The target is large ribosomal subunit protein uL23 (Terrabacteria group): MEARDILKRPVITELSSEQMAEQKYTFEVDTRANKTEVKNAVETIFGVKVEKVNIMNYKGKKKRVGRYTGLTNKRRKAVVTLAEGEIELFEM

The starting design is an 85-residue minibinder: DMERLIRRIRREARRARRRGMSARAAKRYVRDLLDRNWPAIFRAFGVDDPESRRKLRMRVMMEASFEAIVAFALPEDEDEDDEDQ

A model of the two together, with the target as the first chain:
């Protein structure tokens, strides 16, 4: 699985923005991606060293569609903590 | 709408890279492109209040920066012919 297929987009919230100062970055990743794949993708794309990856899985929200209750799209997020370097998503 | 916007930004970042721009210059180019289009972007997303507009702008700017970084990190794997629809 290629690095572009692993990292989908940065997750930008008030919390994740604050965590960037602590060298922690949150990304939405492929639902099949494991910690090692996420680590390698981040190191390859951003040229950094990753200390750890925490994976969070979100089963979809329950939705009522007619008489069915179903789940929306599953999501997987990874909080990546850097050992060295930084990811400059904002640069002035 | 977000997917379409991001696809356009990705295309412009790849174009900037092919023209020999630095990554920093490409990010600035993409930012300038967005600055010319904020009214249309806000209209497409239906946001009217200043607070929602600020949050949308931040989200779009960060995702655009991400796309520029990826375009420069993975140039050959994602360089496809998509200039014409």
């Amino acid at each position: 699985m290629e690095a572009r297929d692993i990292l989908k987009r940065p997750v930008i919230t008030e919390l994740s923005s604050e965590q960037m100062a602590e060298q922690k970055y949150t990304f939405e990743v492929d639902t099949r991606a494991n910690k090692t794949e996420v680590k390698n993708a981040v190191e390859t794309i951003f040229g950094v060293k990753v200390e750890k990856v925490n994976i969070m899985n979100y089963k979809g929200k329950k939705k009522r569609v007619g008489r069915y209750t179903g789940l929306t799209n599953k999501r997987r997020k990874a909080v990546v903590t850097l050992a060295e370097g930084e990811i400059e998503l904002f640069e002035m | 709408d977000m997917e379409r916007l991001i696809r356009r930004i990705r295309r412009e970042a790849r174009r900037a890279r092919r023209r020999g721009m630095s990554a920093r210059a490409a990010k600035r180019y993409v930012r300038d492109l967005l600055d010319r289009n904020w009214p249309a972007i806000f209209r497409a997303f239906g946001v009217d209040d200043p607070e929602s507009r600020r949050k949308l702008r931040m989200r779009v700017m960060m995702e655009a920066s991400f796309e520029a970084i990826v375009a420069f990190a993975l140039p050959e794997d994602e360089d496809e012919d998509d200039e014409d629809q």

The site combines a strand and loop of the target (L7 to I12), nearby F27, a helix carrying I45 and F46, and a C-terminal loop where L89 and F90 sit between E88 and E91. The binder lays helix 3 across this surface, with helix 2 near the target's C-terminus and the loop after helix 3 near target R4. Nothing here is measured: all structures and outcomes come from a prediction model. Each mutant is made from the baseline, meaning the best binder so far.

The first mutant is R31W, in helix 2, where the arginine only grazes target E91 and M92. The predicted interface is about as stable as before, so the mutation is not kept. W31 rests against target F90 and M92, and binder K27 also reaches M92, but the added packing brings no apparent benefit.

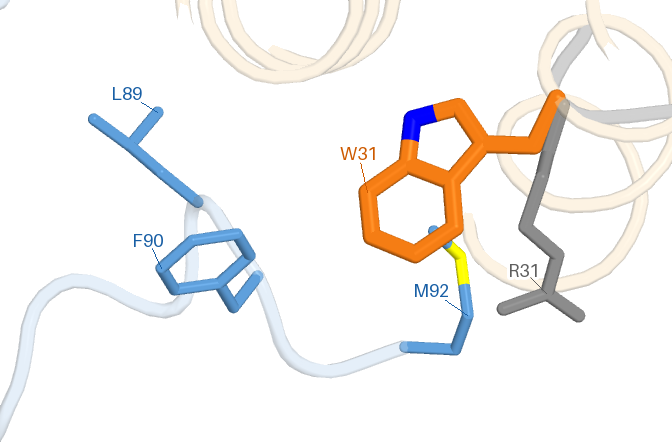
R31W beside target L89, F90 and M92, with the old binder laid onto the new pose (old side chain gray, new orange, target residues blue). Throughout, dashed lines are the polar contacts of just the one model drawn; a bond that most other predictions lack is treated as absent in the text.

Next come K27M, M62A and D77R together. K27 in helix 2 skims target E88 and E91, M62 in helix 3 contacts target I12, M20, L89 and F90, and loop residue D77 has no steady partner. The complex is predicted to form far more readily, and this becomes the baseline. A62 keeps I12 and F90, while R77 forms a salt bridge with target D5 and lies against R4 despite their like charges. Binder R31 and P75 gain hydrogen bonds to target M92 and R4, respectively. A closer-fitting helix and an anchored loop could both contribute.

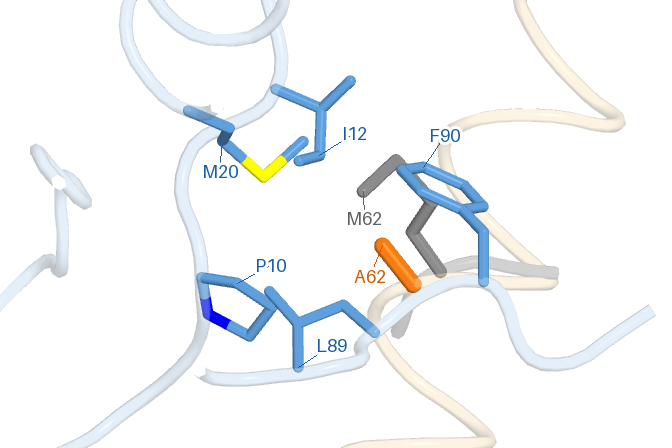
M62A with target P10, I12, M20, L89 and F90.

A62T alone enlarges the alanine that sits against target I12 and F90. Predicted binding is weaker, so alanine stays. T62 touches target P10, I12 and L89, but no longer F90. Threonine is branched near the backbone and less suited to a helix, so it may disturb a snug fit.

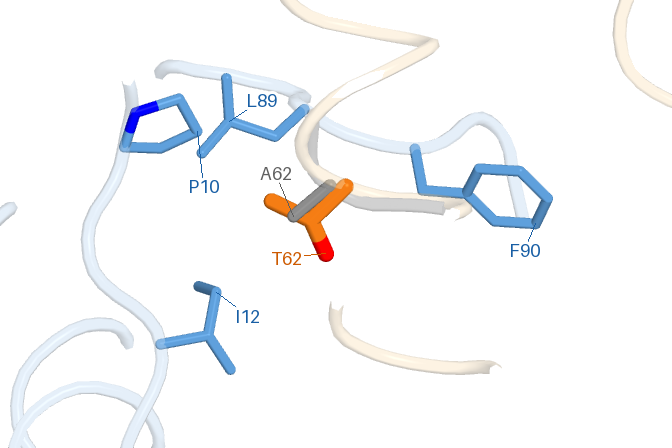
A62T with target P10, I12, L89 and F90.

M58Y, A73L, L74W and R77W all add bulk. On the target, M58 contacts I12 and F90, A73 contacts I45, L74 contacts A3, R4 and I45, and R77 pairs with D5. With these included, the binder is expected to fall far short of the baseline. The model cannot place it reliably, so there are no new contacts to interpret, although crowding is a reasonable guess.

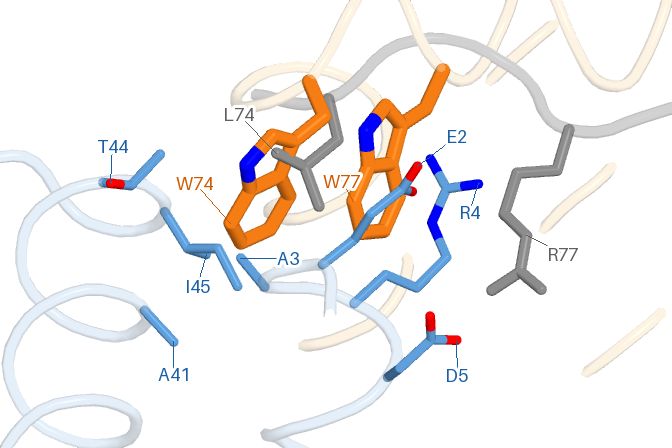
L74W and R77W, with the mutant laid onto the earlier design's pose, near target A3, R4, D5 and I45.

S65H replaces a helix 3 serine that touches target L89 and hydrogen-bonds to its backbone. In the model, this appears to impair binding. H65 bonds instead to the backbone of target E88 and E91 and contacts L89 and M92. Those contacts do not explain the decline; perhaps accommodating the ring strains the target's loop.

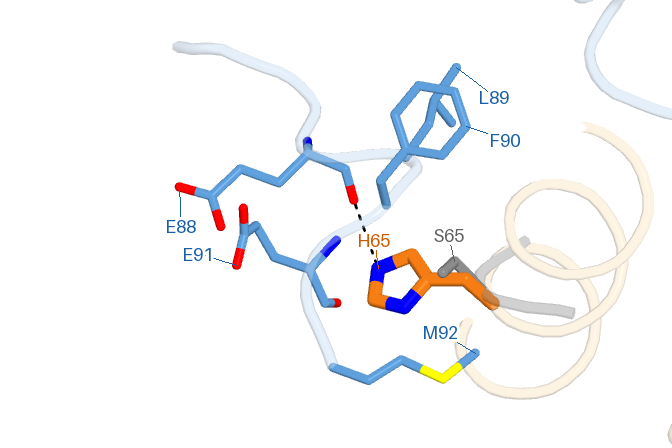
S65H beside target residues E88 to M92.

M27L, R31Y, S65P and V70F span helices 2 and 3. M27 brushes target E91, R31 and S65 bond to the backbone of target M92 and L89, and V70 leans on target I45. The modelled interface is likely far worse than the baseline's, with no dependable binding arrangement. Proline within a helix is a natural suspect because it breaks backbone hydrogen bonding, but its effect is not isolated.

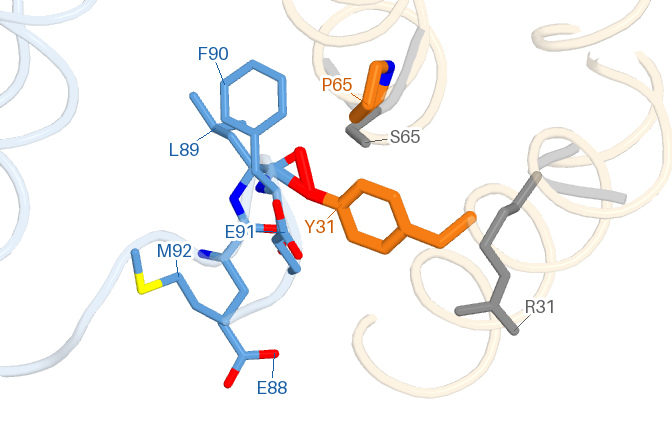
R31Y and S65P with target residues E88 to M92.

L74Q and P75Q alter the loop, where L74 contacts target A3, R4 and I45 and the P75 backbone bonds to R4. The predicted interface is much less stable. Q74 keeps only R4, Q75 has no steady contact, and binder R31 loses its bond to target M92. The leucine's hydrophobic surface and the proline's rigidity may together hold this end in place.

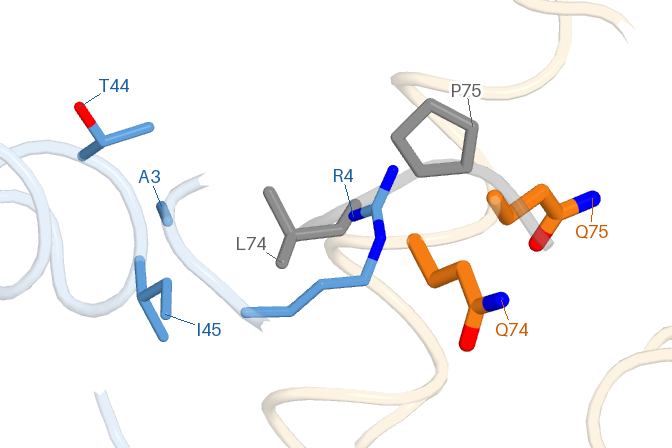
L74Q and P75Q near target A3, R4, T44 and I45.

M61E, S65K, I69L and A73D run along helix 3. On the target, M61 meets F90, S65 meets L89, I69 meets I45 and F46, and A73 meets I45. The complex is predicted to form far less readily, and its geometry is uncertain. Three new charges face hydrophobic side chains, where shedding their water would probably be costly.

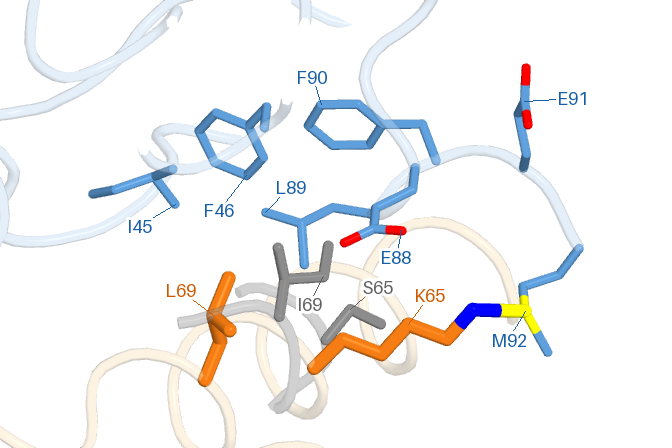
S65K and I69L with target I45, F46 and E88 to M92.

F66T and L74T shrink two hydrophobic residues. F66, in helix 3, nestles among target L7, K8, R9, P10, F27 and F46, while L74 covers target A3, R4 and I45. Computed binding is much weaker, with no trustworthy placement of the binder. Threonine probably cannot fill the space the phenyl ring leaves, though L74T may share the blame.

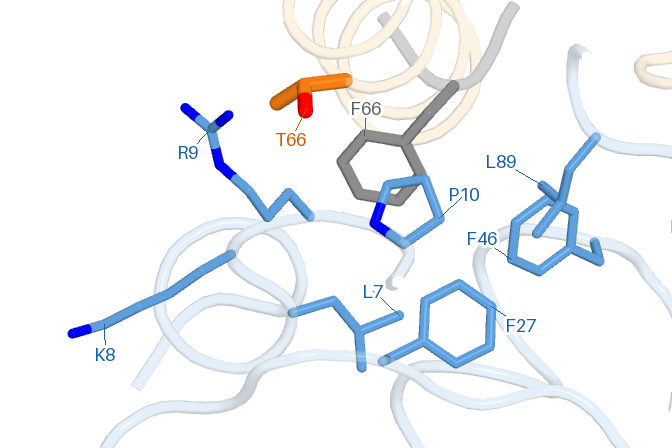
F66T among target L7, K8, R9, P10, F27 and F46.

M27N changes a helix 2 residue that only brushes target E91. With it, the binder is expected to underperform the baseline. N27 brushes E91 too, but binder R31 loses its bond to target M92 and binder M58 loses target F90. The effect seems indirect, perhaps through how neighboring side chains are positioned.

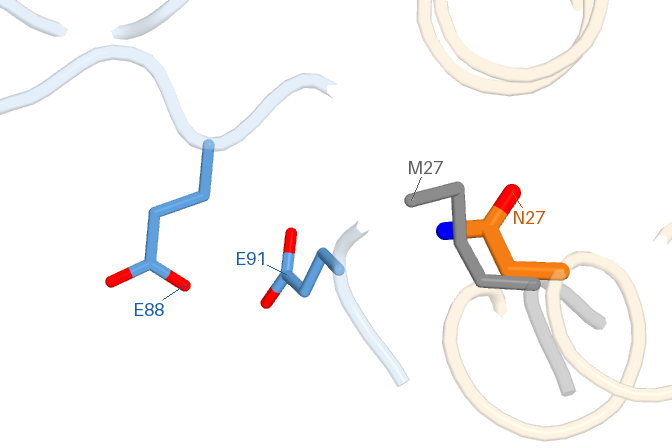
M27N near target E88 and E91.

The next mutant combines A25G, S52D, E63R and S65A. A25 (helix 2) and S52 (helix 3) have no steady target contact, E63 touches target P10, and S65 bonds to target L89. The set appears to impair modelled binding and is dropped. R63 shifts to target R9, and A65 still touches L89 without the hydrogen bond. That loss might matter, but the four effects cannot be separated.

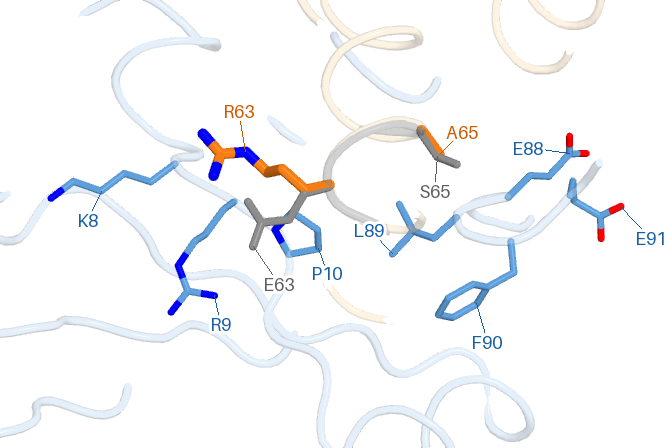
S65A and E63R with target K8 to P10 and E88 to E91.

R31W now returns, on a baseline where R31 lies against target M92 and bonds to its backbone. The predicted interface is likely better, and the mutation is kept. W31 contacts target F90 and E91, and binder R24 gains a salt bridge with target E88, although binder L74 loses target A3. The same mutation was neutral earlier, so its aromatic packing seems to pay off only in the setting created by K27M, M62A and D77R.

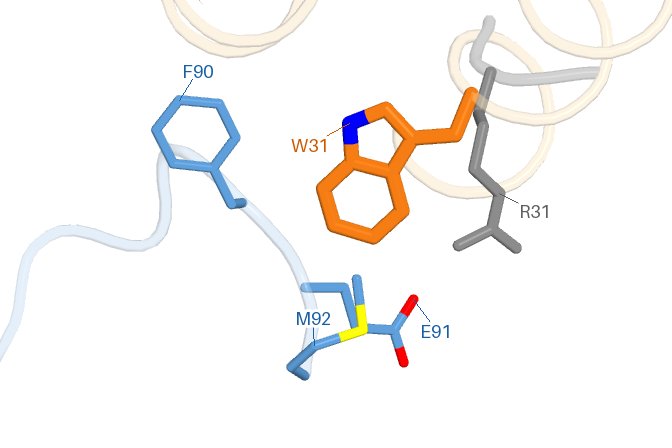
R31W with target F90, E91 and M92.

A25G, D32R, S65A and I69Q follow. A25 and D32 in helix 2 have no steady target partner, S65 bonds to target L89, and I69 touches target F46. The modelled interface is plausibly more stable, and all four carry forward. R32 forms a salt bridge with target E91, A65 stays against L89, and Q69 keeps F46 while bonding to the backbone of target E88. The charge reversal suits this acidic loop, and the glutamine may make up for the serine's lost bond.

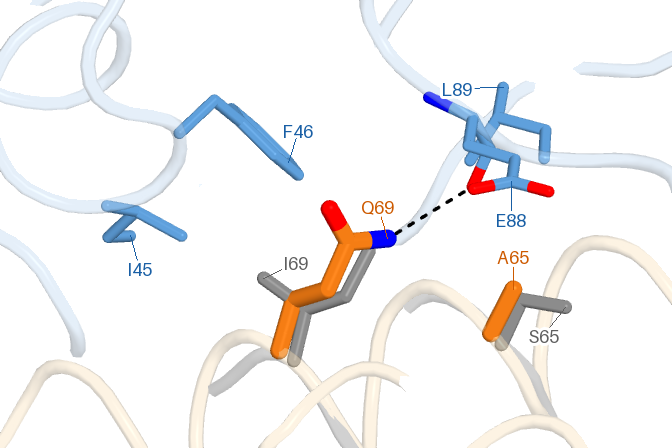
I69Q and S65A with target I45, F46, E88 and L89.

R59H, L74A, R77Y and E80D mostly affect the binder's loop. R59 grazes target I12, L74 contacts target A3, R4 and I45, R77 now pairs with target E2, and E80 grazes R4. The complex is predicted to form much less readily. A74 retains only R4, Y77 and D80 make no steady contact, and H59 remains marginal. Losing both hydrophobic packing and a salt bridge probably loosens the loop.

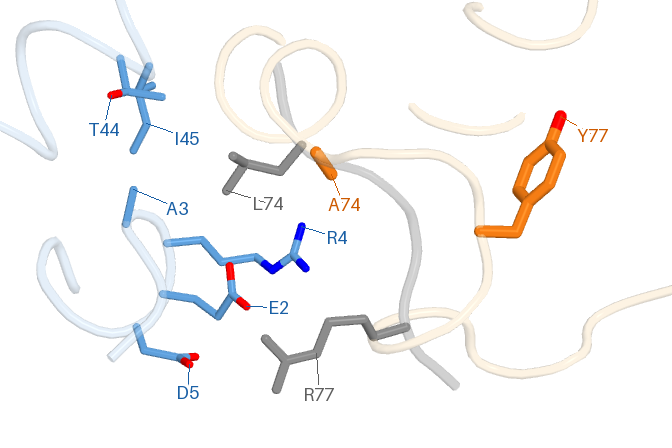
L74A and R77Y near target E2 to D5, T44 and I45.

Another mutant carries W31H, M61L, E78P and E80D. W31 lies against target E88, F90 and E91, M61 skims target L89 and F90, E78 has no steady partner, and E80 grazes target R4. Predicted binding is far weaker. H31 contacts target M92 instead, and binder R32 loses its salt bridge to E91, although D80 gains one with R4. The smaller ring may support the target's C-terminal loop less well, but the other mutations could contribute.

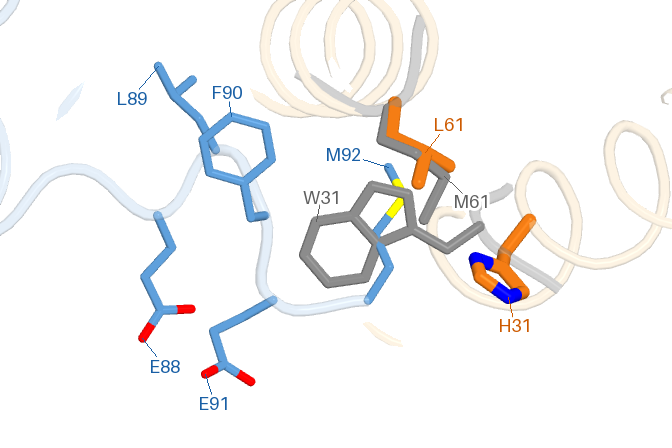
W31H and M61L beside target residues E88 to M92.

R32D, E51F, R59W and E63D each replace a charged residue. R32 pairs with target E91, E51 sits near like-charged target E14, R59 grazes target I12, and E63 touches target P10 and forms a salt bridge with R9. With these included, the binder is expected to trail the baseline by a wide margin. W59 settles against I12 and D63 keeps the R9 bridge, but D32 and F51 have no steady contact. Putting an acid back near E91 is a plausible cause.

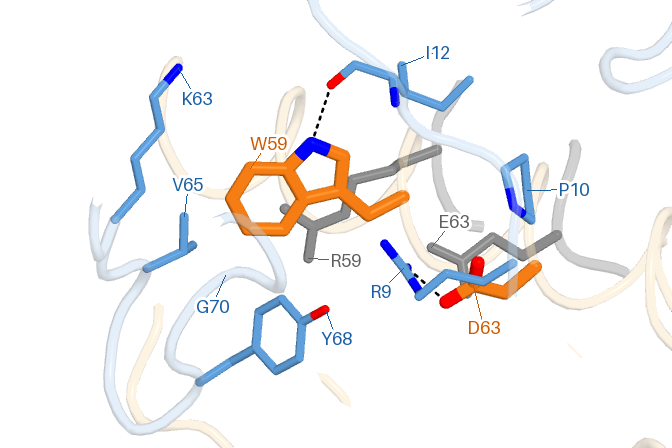
E63D and R59W with target R9, P10 and I12.

R17K and E63R pair a helix 1 position lacking steady target contact with the glutamate that touches target P10 and bridges to R9. Together they appear to improve predicted binding, and both are kept. K17 has no steady contact either, and R63 simply lies against R9. The contacts do not explain the gain, since a salt bridge gives way to neighboring positive charges.

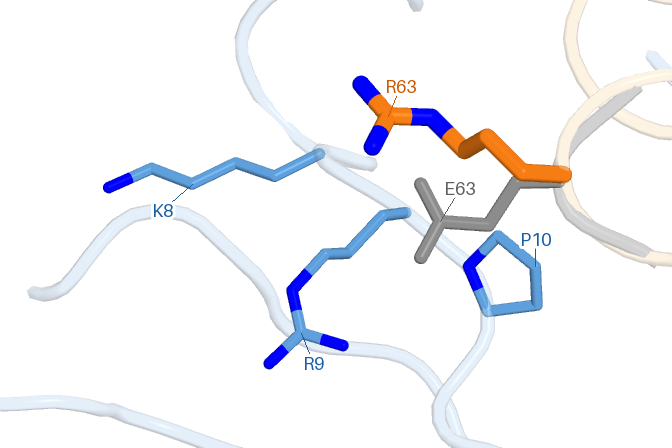
E63R with target K8, R9 and P10.

That mutant is the best design overall and is predicted to bind far better than the start, with a confidently modelled interface. It carries R17K, A25G, K27M, R31W, D32R, M62A, E63R, S65A, I69Q and D77R: DMERLIRRIRREARRAKRRGMSARGAMRYVWRLLDRNWPAIFRAFGVDDPESRRKLRMRVMARAAFEAQVAFALPEREDEDDEDQ

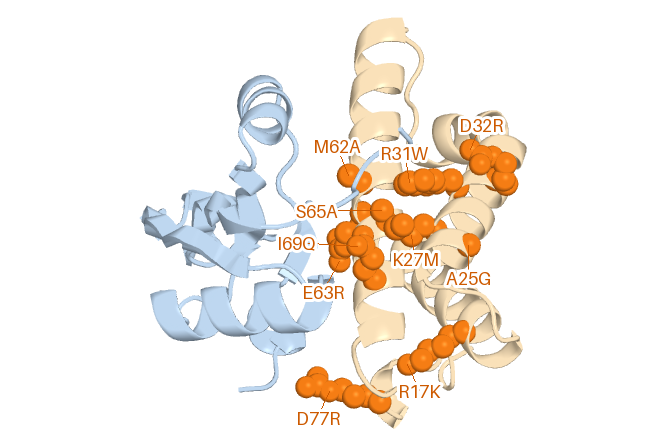
The final complex, with the target pale blue, the binder pale orange and side chains that differ from the start as orange spheres.

For this target, the predictions favor a largely hydrophobic helix face built around binder F66, whose ring sits among target L7 to P10, F27 and F46. Around it, binder M58 and a small A62 cover target I12 and F90, a small residue at 65 meets target L89, and V70 and A73 cover target I45. Glutamine at 69 can offer both packing and a hydrogen bond to the target's backbone.

At the edges, they favor tryptophan at binder position 31 against target F90, given suitable neighbors, and arginines facing the target's acids: R24 with E88, R28 and R32 with E91, R54 with E14, and R77 with E2 and D5. The binder's loop does best with L74 and P75 retained.

The predictions disfavor A62T, S65H and M27N individually. With less certainty, because the mutations came in groups, they also argue against shrinking binder W31, F66 or L74, and against putting charges, proline or much extra bulk into the hydrophobic face of helix 3.